# A minibinder for a YCII-related domain

The binder covers a methionine-rich surface formed by helices, strands and loops of a YCII-related domain-containing protein from a Chloroflexota bacterium. It has 72 residues and meets the target with its second and third helices.

Target sequence: MQKYLVLYYATESTMQAMMNSTPEDMQAVMGAWKAWADRCGDALVEMSPLSPGGRMTASGSSMNEMGVVTYSVLQAEDLESAQALLADHPHLGSAGCGIEVYGTMSLPWQ

Starting binder: DEREAIAAFRERLRRIIARLRAQGGSPEEATRELSEAFRKYVEKYGPTFSREAQYILFQILLAAIMSFFLDN

Folding the sequences together gives this model.
Amino acid sequence: MQKYLVLYYATESTMQAMMNSTPEDMQAVMGAWKAWADRCGDALVEMSPLSPGGRMTASGSSMNEMGVVTYSVLQAEDLESAQALLADHPHLGSAGCGIEVYGTMSLPWQ
Amino acid sequence: DEREAIAAFRERLRRIIARLRAQGGSPEEATRELSEAFRKYVEKYGPTFSREAQYILFQILLAAIMSFFLDN
């Protein structure tokens, strides 16, 4: 079992559409995320929406542009298995939204 | 300025959340009340906000709503 970092992206156009959605549409989306989380059970280690981010470079700090809106951590045997847990995730049903999945590597002292 | 307006909105939602949790509010009730607070806030201040600030306000709204679904 290995931990997988999952990043949920939304495009500007998707965010604008969501801002104009009804409370009922938002309830349906949030309910679908909860149902997905329940199906994952213990394979879902944690999940949280993200605060607005920042970007730092050698030239200074700035607000992050739009992009990542939520993260989760999954436990899975390999990348294919992690992606299988995400196959019917509600986030993939939105045009322009996407999911990126990265495996973590064990540190030498772990 | 926008930073202060964002902080004020976050505090407004935090107060709504505290009240709803104390009353045993449902995720559906929370979605309606938090969405209404967002719409009123954007209606009052939105024309003066940058695109980035508007998205930050919406991310705050989504996080507040998700907390009710995950906790209730």

All structures and binding effects here are model predictions, and none is an experimental finding. Each design makes changes to the baseline, the best binder so far, and those changes carry forward only if it becomes the new baseline.

## Helices 2 and 3 of the binder

Design 1. Would the binder bind better or worse after p.Arg39Glu/p.Leu70Tyr?

Result: Worse, the model predicts. Glu39 gains a contact with target Pro23, and Tyr70 rests on target Met47 as leucine did. However, binder Leu62 and Met66 lose target Met30, which may weaken the hydrophobic center.

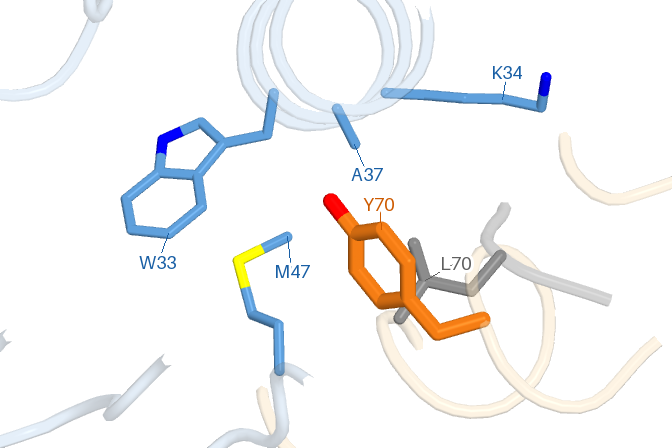
The p.Leu70Tyr change beside target Trp33, Lys34, Ala37 and Met47, with the old side chain gray, the new one orange and target residues blue. The close-ups each come from a single predicted structure, whose polar contacts are dashed; the description keeps to bonds found in a majority of the models.

Design 2. Is p.Arg32Leu/p.Arg39Ile a good or bad idea for binding?

Result: Neither, really; predicted binding holds steady. Leu32 trades a salt bridge with target Glu24 for nonpolar contact with target Pro23, while Ile39 makes no lasting contact. That salt bridge appears dispensable.

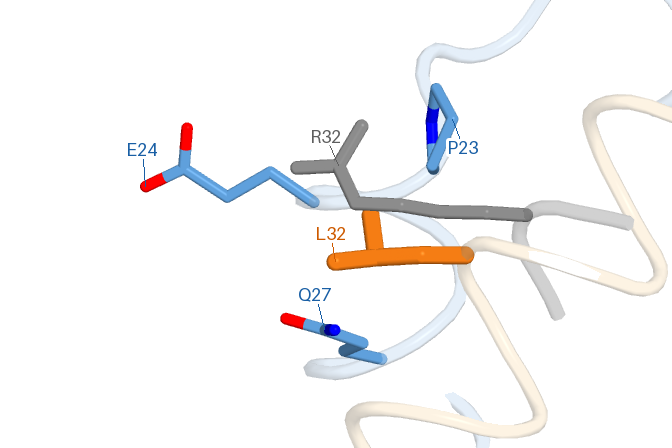
The p.Arg32Leu change near target Pro23, Glu24 and Gln27.

Design 3. Which direction does binding move with p.Thr31Phe/p.Phe58Trp?

Result: Downward, in the prediction. Phe31 leaves target Pro23 and reaches Met26 and Met30. Trp58 keeps target Met15 and Met18 but loses Met19, and binder Tyr55 loses target Gln16 and Met19. The larger rings may disturb a close fit.

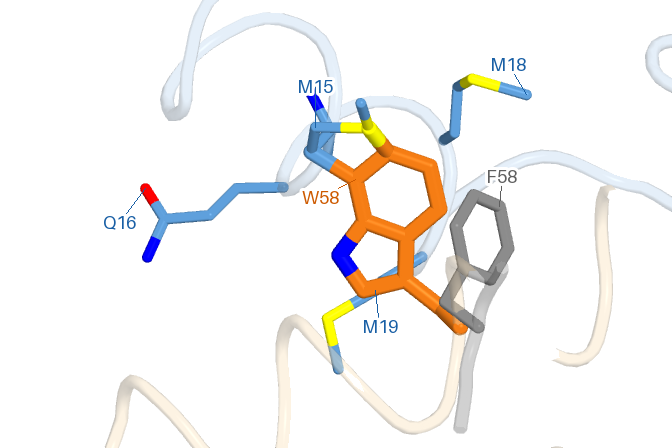
The p.Phe58Trp change among target Met15, Gln16, Met18 and Met19.

Design 4. Is the p.Glu28Ile/p.Met66Arg variant a stronger or weaker binder than the baseline?

Result: Far weaker, by prediction, and the model cannot place it reliably. Originally, binder Glu28 lies against target Gln27, and binder Met66 against target Met30, Trp33 and Pro49. Burying arginine's charge among those nonpolar groups is a plausible cost, though either change could contribute.

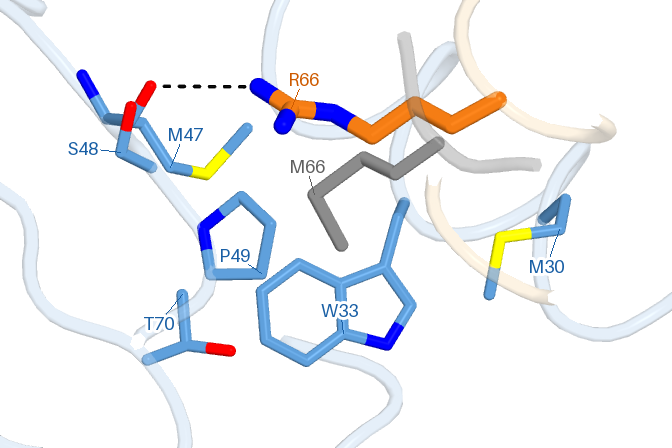
The p.Met66Arg change with target Met30, Trp33, Met47 and Pro49.

Design 5. Does binding rise after p.Ser35Val/p.Leu62Gly?

Result: No, it is predicted to stay flat. Gly62 gives up target Met18 and only grazes Met30, while Val35 settles against target Pro23 and Met26, which serine merely brushed. Binder Gln59 also gains a hydrogen bond to the backbone of target Val69, so gains may offset losses.

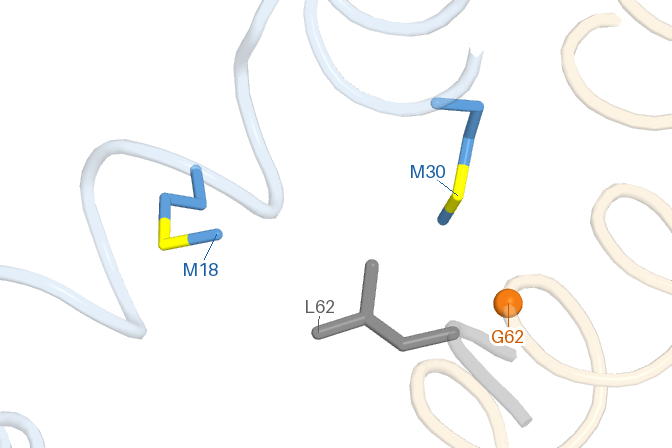
The p.Leu62Gly change beside target Met18 and Met30.

Design 6. Would binding be better or worse with p.Arg39Met/p.Met66Ile?

Result: Much worse in the model, which finds no dependable arrangement for the complex. Binder Arg39 has no stable contact to lose and tolerates isoleucine in design 2, so suspicion falls on position 66. Isoleucine is nonpolar but branched, suggesting that this site needs methionine's flexible shape too.

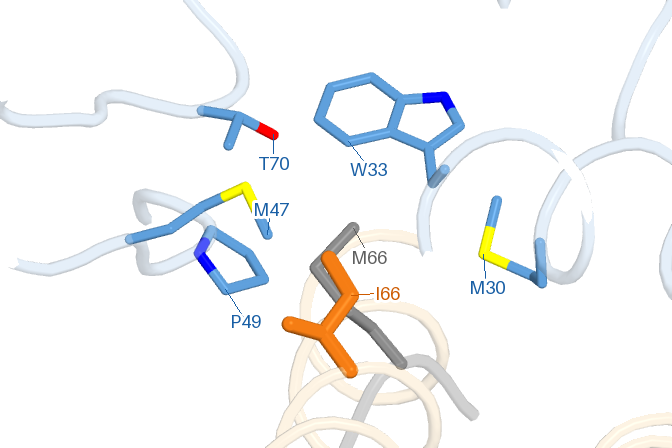
The p.Met66Ile change with target Met30, Trp33, Met47 and Pro49.

## The target's helical face

Design 7. How about p.Arg21Gln/p.Phe69Tyr: good idea or bad?

Result: Good idea; predicted affinity rises, and this becomes the baseline. Binder position 21 makes no regular contact before or after. Tyr69 keeps phenylalanine's contacts with target Met30 and Gly31 but loses Gln27. Its hydroxyl may suit a partly exposed edge, but the contacts do not explain the gain.

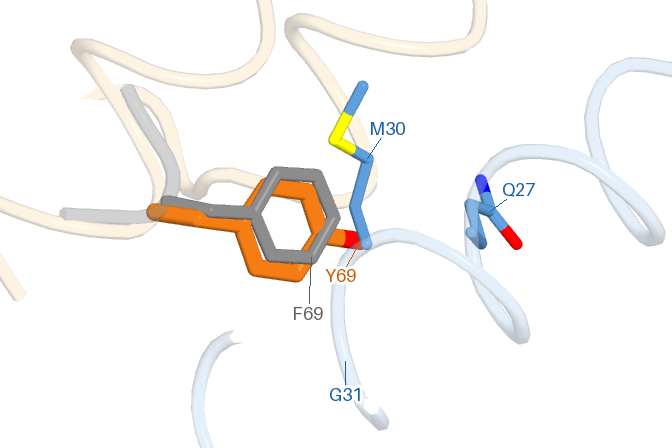
The p.Phe69Tyr change near target Gln27, Met30 and Gly31.

Design 8. Which way does binding go with p.Thr31Ser/p.Ile65Val?

Result: Sharply downward, the model says. In the baseline, binder Thr31 touches target Pro23, Met26 and Gln27; serine keeps only Gln27. Val65 retains target Met30 and adds Met26. Each change removes one carbon, and the lost packing at position 31 is the more visible cost.

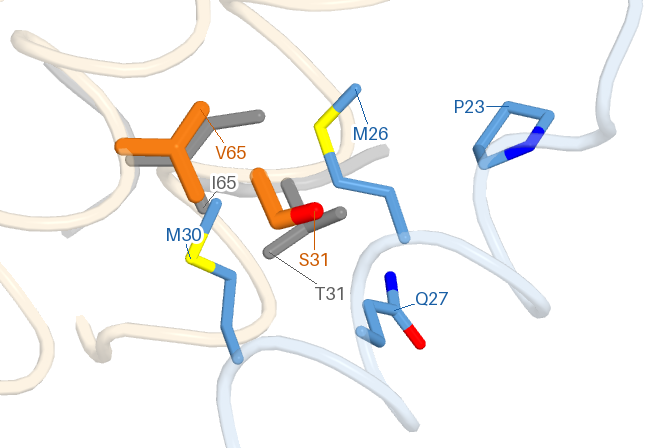
The p.Thr31Ser/p.Ile65Val changes with target Pro23, Met26, Gln27 and Met30.

Design 9. Is p.Ser35His/p.Ile56Arg stronger or weaker than the baseline?

Result: Neither; it is expected to be about on par. His35 keeps target Pro23, adds Met26 and hydrogen-bonds to the Ser21 backbone. Arg56 keeps target Pro52 and adds Met63. Binder Tyr55, however, loses its hydrogen bonds to target Glu12 and Gln16, perhaps canceling those gains.

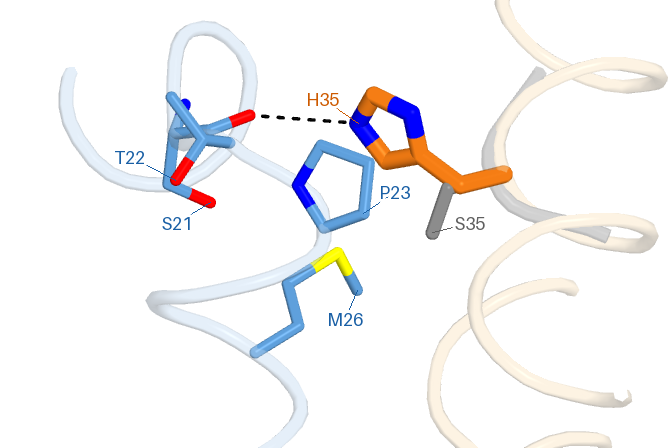
The p.Ser35His change near target Ser21, Thr22, Pro23 and Met26.

Design 10. Does p.Thr31Ala/p.Phe58Ala raise binding?

Result: No, predicted binding falls steeply. Ala31 loses target Pro23 and Met26, Ala58 loses target Met19, and binder Tyr55 no longer hydrogen-bonds to target Glu12 or Gln16. Two methyl groups probably cannot fill the space that threonine and an aromatic ring occupied.

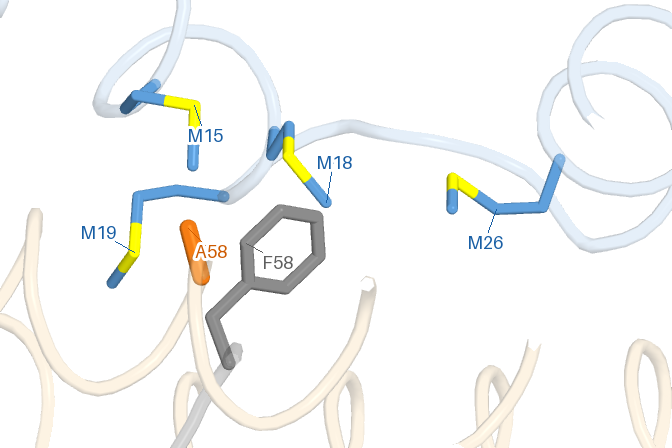
The p.Phe58Ala change among target Met15, Met18, Met19 and Met26.

Design 11. Would the binder do better or worse after p.Arg51Glu/p.Tyr69Leu?

Result: Worse, according to the model. Glu51 replaces a salt bridge to target Glu12 with a nearby like charge, and binder Tyr55 loses its hold on that glutamate. Leu69 keeps target Met30 but exchanges Gly31 for Lys34, adding a backbone hydrogen bond. Repulsion is a likely cost, though losing the ring may also matter.

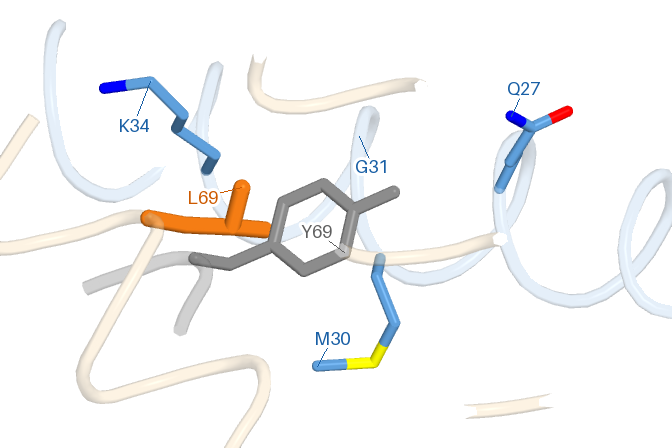
The p.Tyr69Leu change near target Gln27, Met30, Gly31 and Lys34.

Design 12. Is p.Glu28Arg/p.Phe38Glu good or bad for binding?

Result: Bad; computed binding drops. Arg28 preserves glutamate's contacts with target Gln27 and adds a hydrogen bond to it, while Glu38 loses only a glancing touch on target Met19. These contacts do not account for the drop. Replacing a hydrophobic ring with a charge might unsettle the binder's own fold.

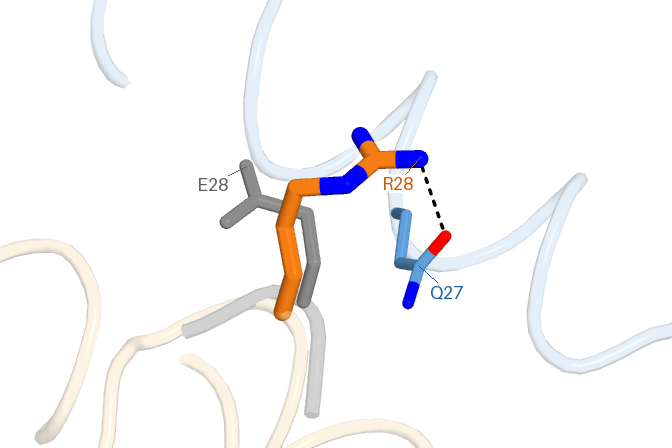
The p.Glu28Arg change beside target Gln27.

## The target's loops and neighboring methionines

Design 13. In which direction does p.Glu52Arg/p.Asn72Gln move binding?

Result: Upward in the model, making this the baseline. Binder Glu52 has no consistent partner, whereas Arg52 lies against target Pro52 and Met63 and hydrogen-bonds to the Pro52 backbone. Binder Gln59 gains a bond to the backbone of target Val69. Gln72 loses only a faint contact with target Lys34, so arginine's reach and hydrogen-bond donors are the likelier explanation.

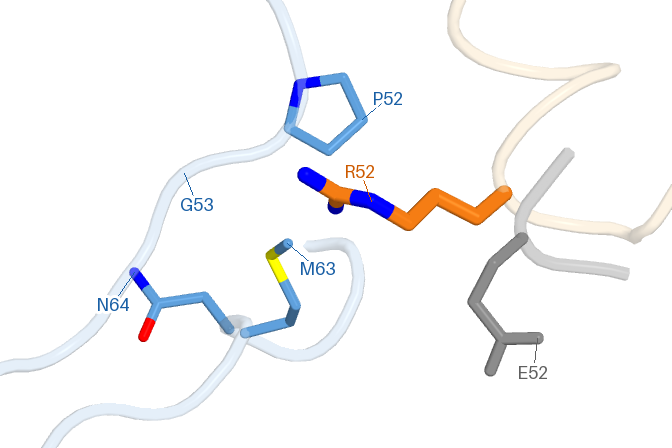
The p.Glu52Arg change with target Pro52, Gly53, Met63 and Asn64.

Design 14. Does p.Glu28Asn/p.Thr31Glu give a stronger or weaker binder?

Result: Much weaker, as modeled. Asn28 loses the backbone hydrogen bond to target Gln27, although Glu31 bonds to that residue and adds target Pro23. Farther away, binder Arg52 loses target Pro52, and binder Gln59 loses its bond to target Val69. Local gains may come at the price of shifting the whole binder.

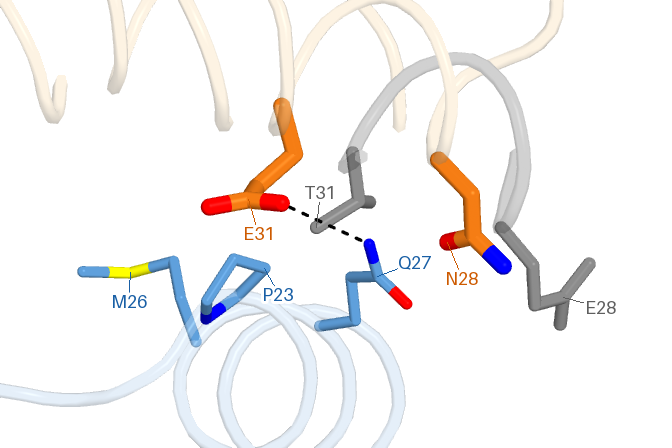
The p.Glu28Asn/p.Thr31Glu changes near target Pro23, Met26 and Gln27.

Design 15. Does binding increase with p.Gln59Ile/p.Ala63Met?

Result: No, it is predicted to fall. Ile59 touches target Pro49, Leu50 and Ser51, but cannot make glutamine's hydrogen bonds to the backbones of target Leu50 and Val69. Binder Met63 contacts target Pro49 just as alanine did. The added nonpolar bulk seems not to repay the lost bonds.

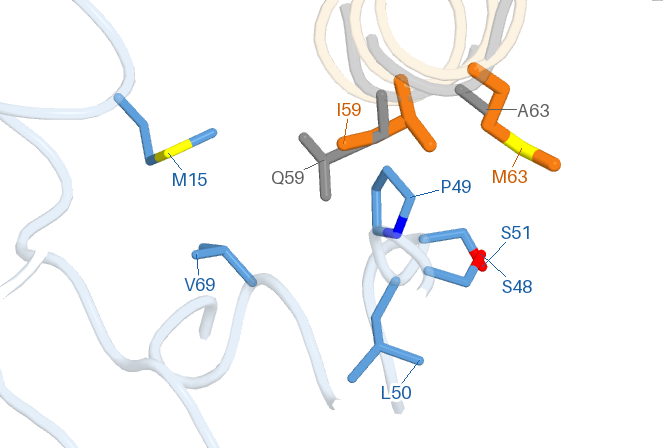
The p.Gln59Ile/p.Ala63Met changes near target Pro49, Leu50, Ser51 and Val69.

Design 16. Would binding get better or worse after p.Phe58Val/p.Tyr69Met?

Result: Worse, the prediction indicates. Val58 keeps target Met15, Met18 and Met19 but loses Met26. Met69 leaves target Met30 and Gly31 for Trp33, keeping Lys34. Both changes remove aromatic rings, which tend to pack well against methionine.

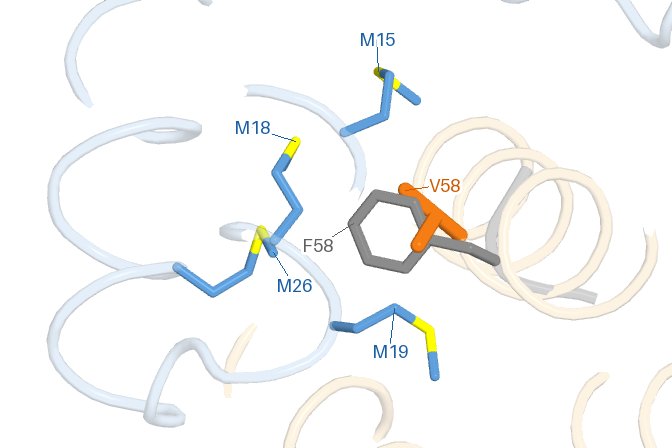
The p.Phe58Val change among target Met15, Met18, Met19 and Met26.

Design 17. Is p.Leu62Phe/p.Leu70Met a good idea or a bad one?

Result: A good one; modeled affinity rises, and it becomes the baseline. Phe62 keeps target Met26 and Met30 and adds Met18, Val29 and Pro49. Met70 extends from target Met47 to Trp33, Lys34 and Ala37. Both seem to fill spare room, and neither can be credited alone.

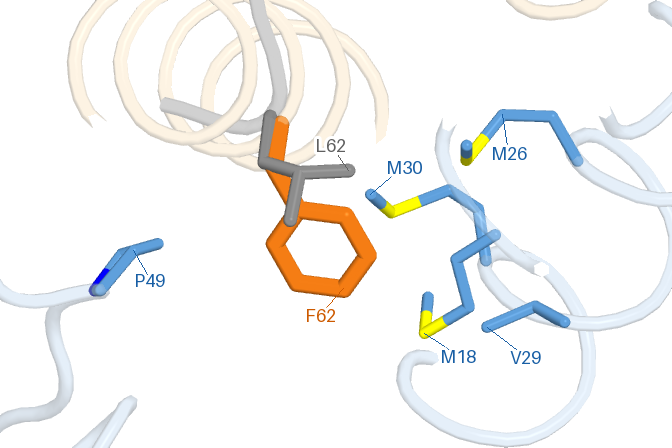
The p.Leu62Phe change among target Met18, Met26, Val29, Met30 and Pro49.

## The whole interface

Design 17 is the best overall, combining the changes from designs 7, 13 and 17. It is predicted to bind far better than the starting binder, with a confidently modeled interface.

Final binder: DEREAIAAFRERLRRIIARLQAQGGSPEEATRELSEAFRKYVEKYGPTFSRRAQYILFQILFAAIMSFYMDQ

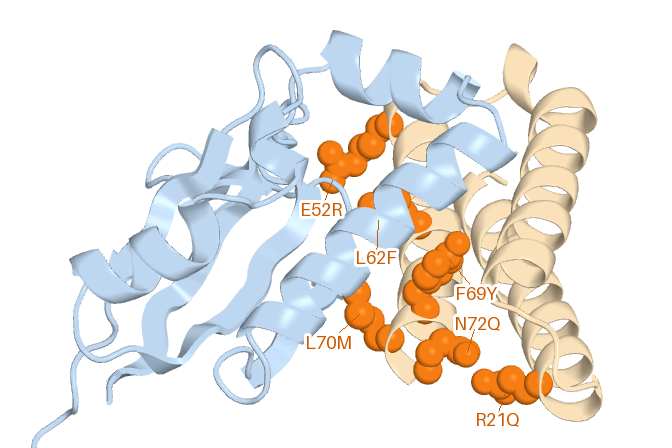
The final complex, with the target pale blue, the binder pale orange and side chains that differ from the start as orange spheres.

Because changes come in pairs, preferences at single positions are inferences. The predictions favor a nonpolar center on binder helix 3: Phe58 and Phe62 against the target's helical methionines, flexible Met66 and Met70 toward target Trp33 and Met47, and aromatic Tyr69 over target Met30.

Around that center they favor polar anchors: binder Arg51 and Tyr55 at target Glu12, and binder Arg52 and Gln59 bonding to the target's backbone. On helix 2, they favor keeping Glu28 and compact Thr31 against target Gln27, while binder positions 32, 35 and 56 appear more tolerant.

They argue against charge or branching at binder position 66, a negative charge facing target Glu12, a larger or smaller side chain at binder position 58, and trading the hydrogen bonds of binder Gln59 for nonpolar bulk.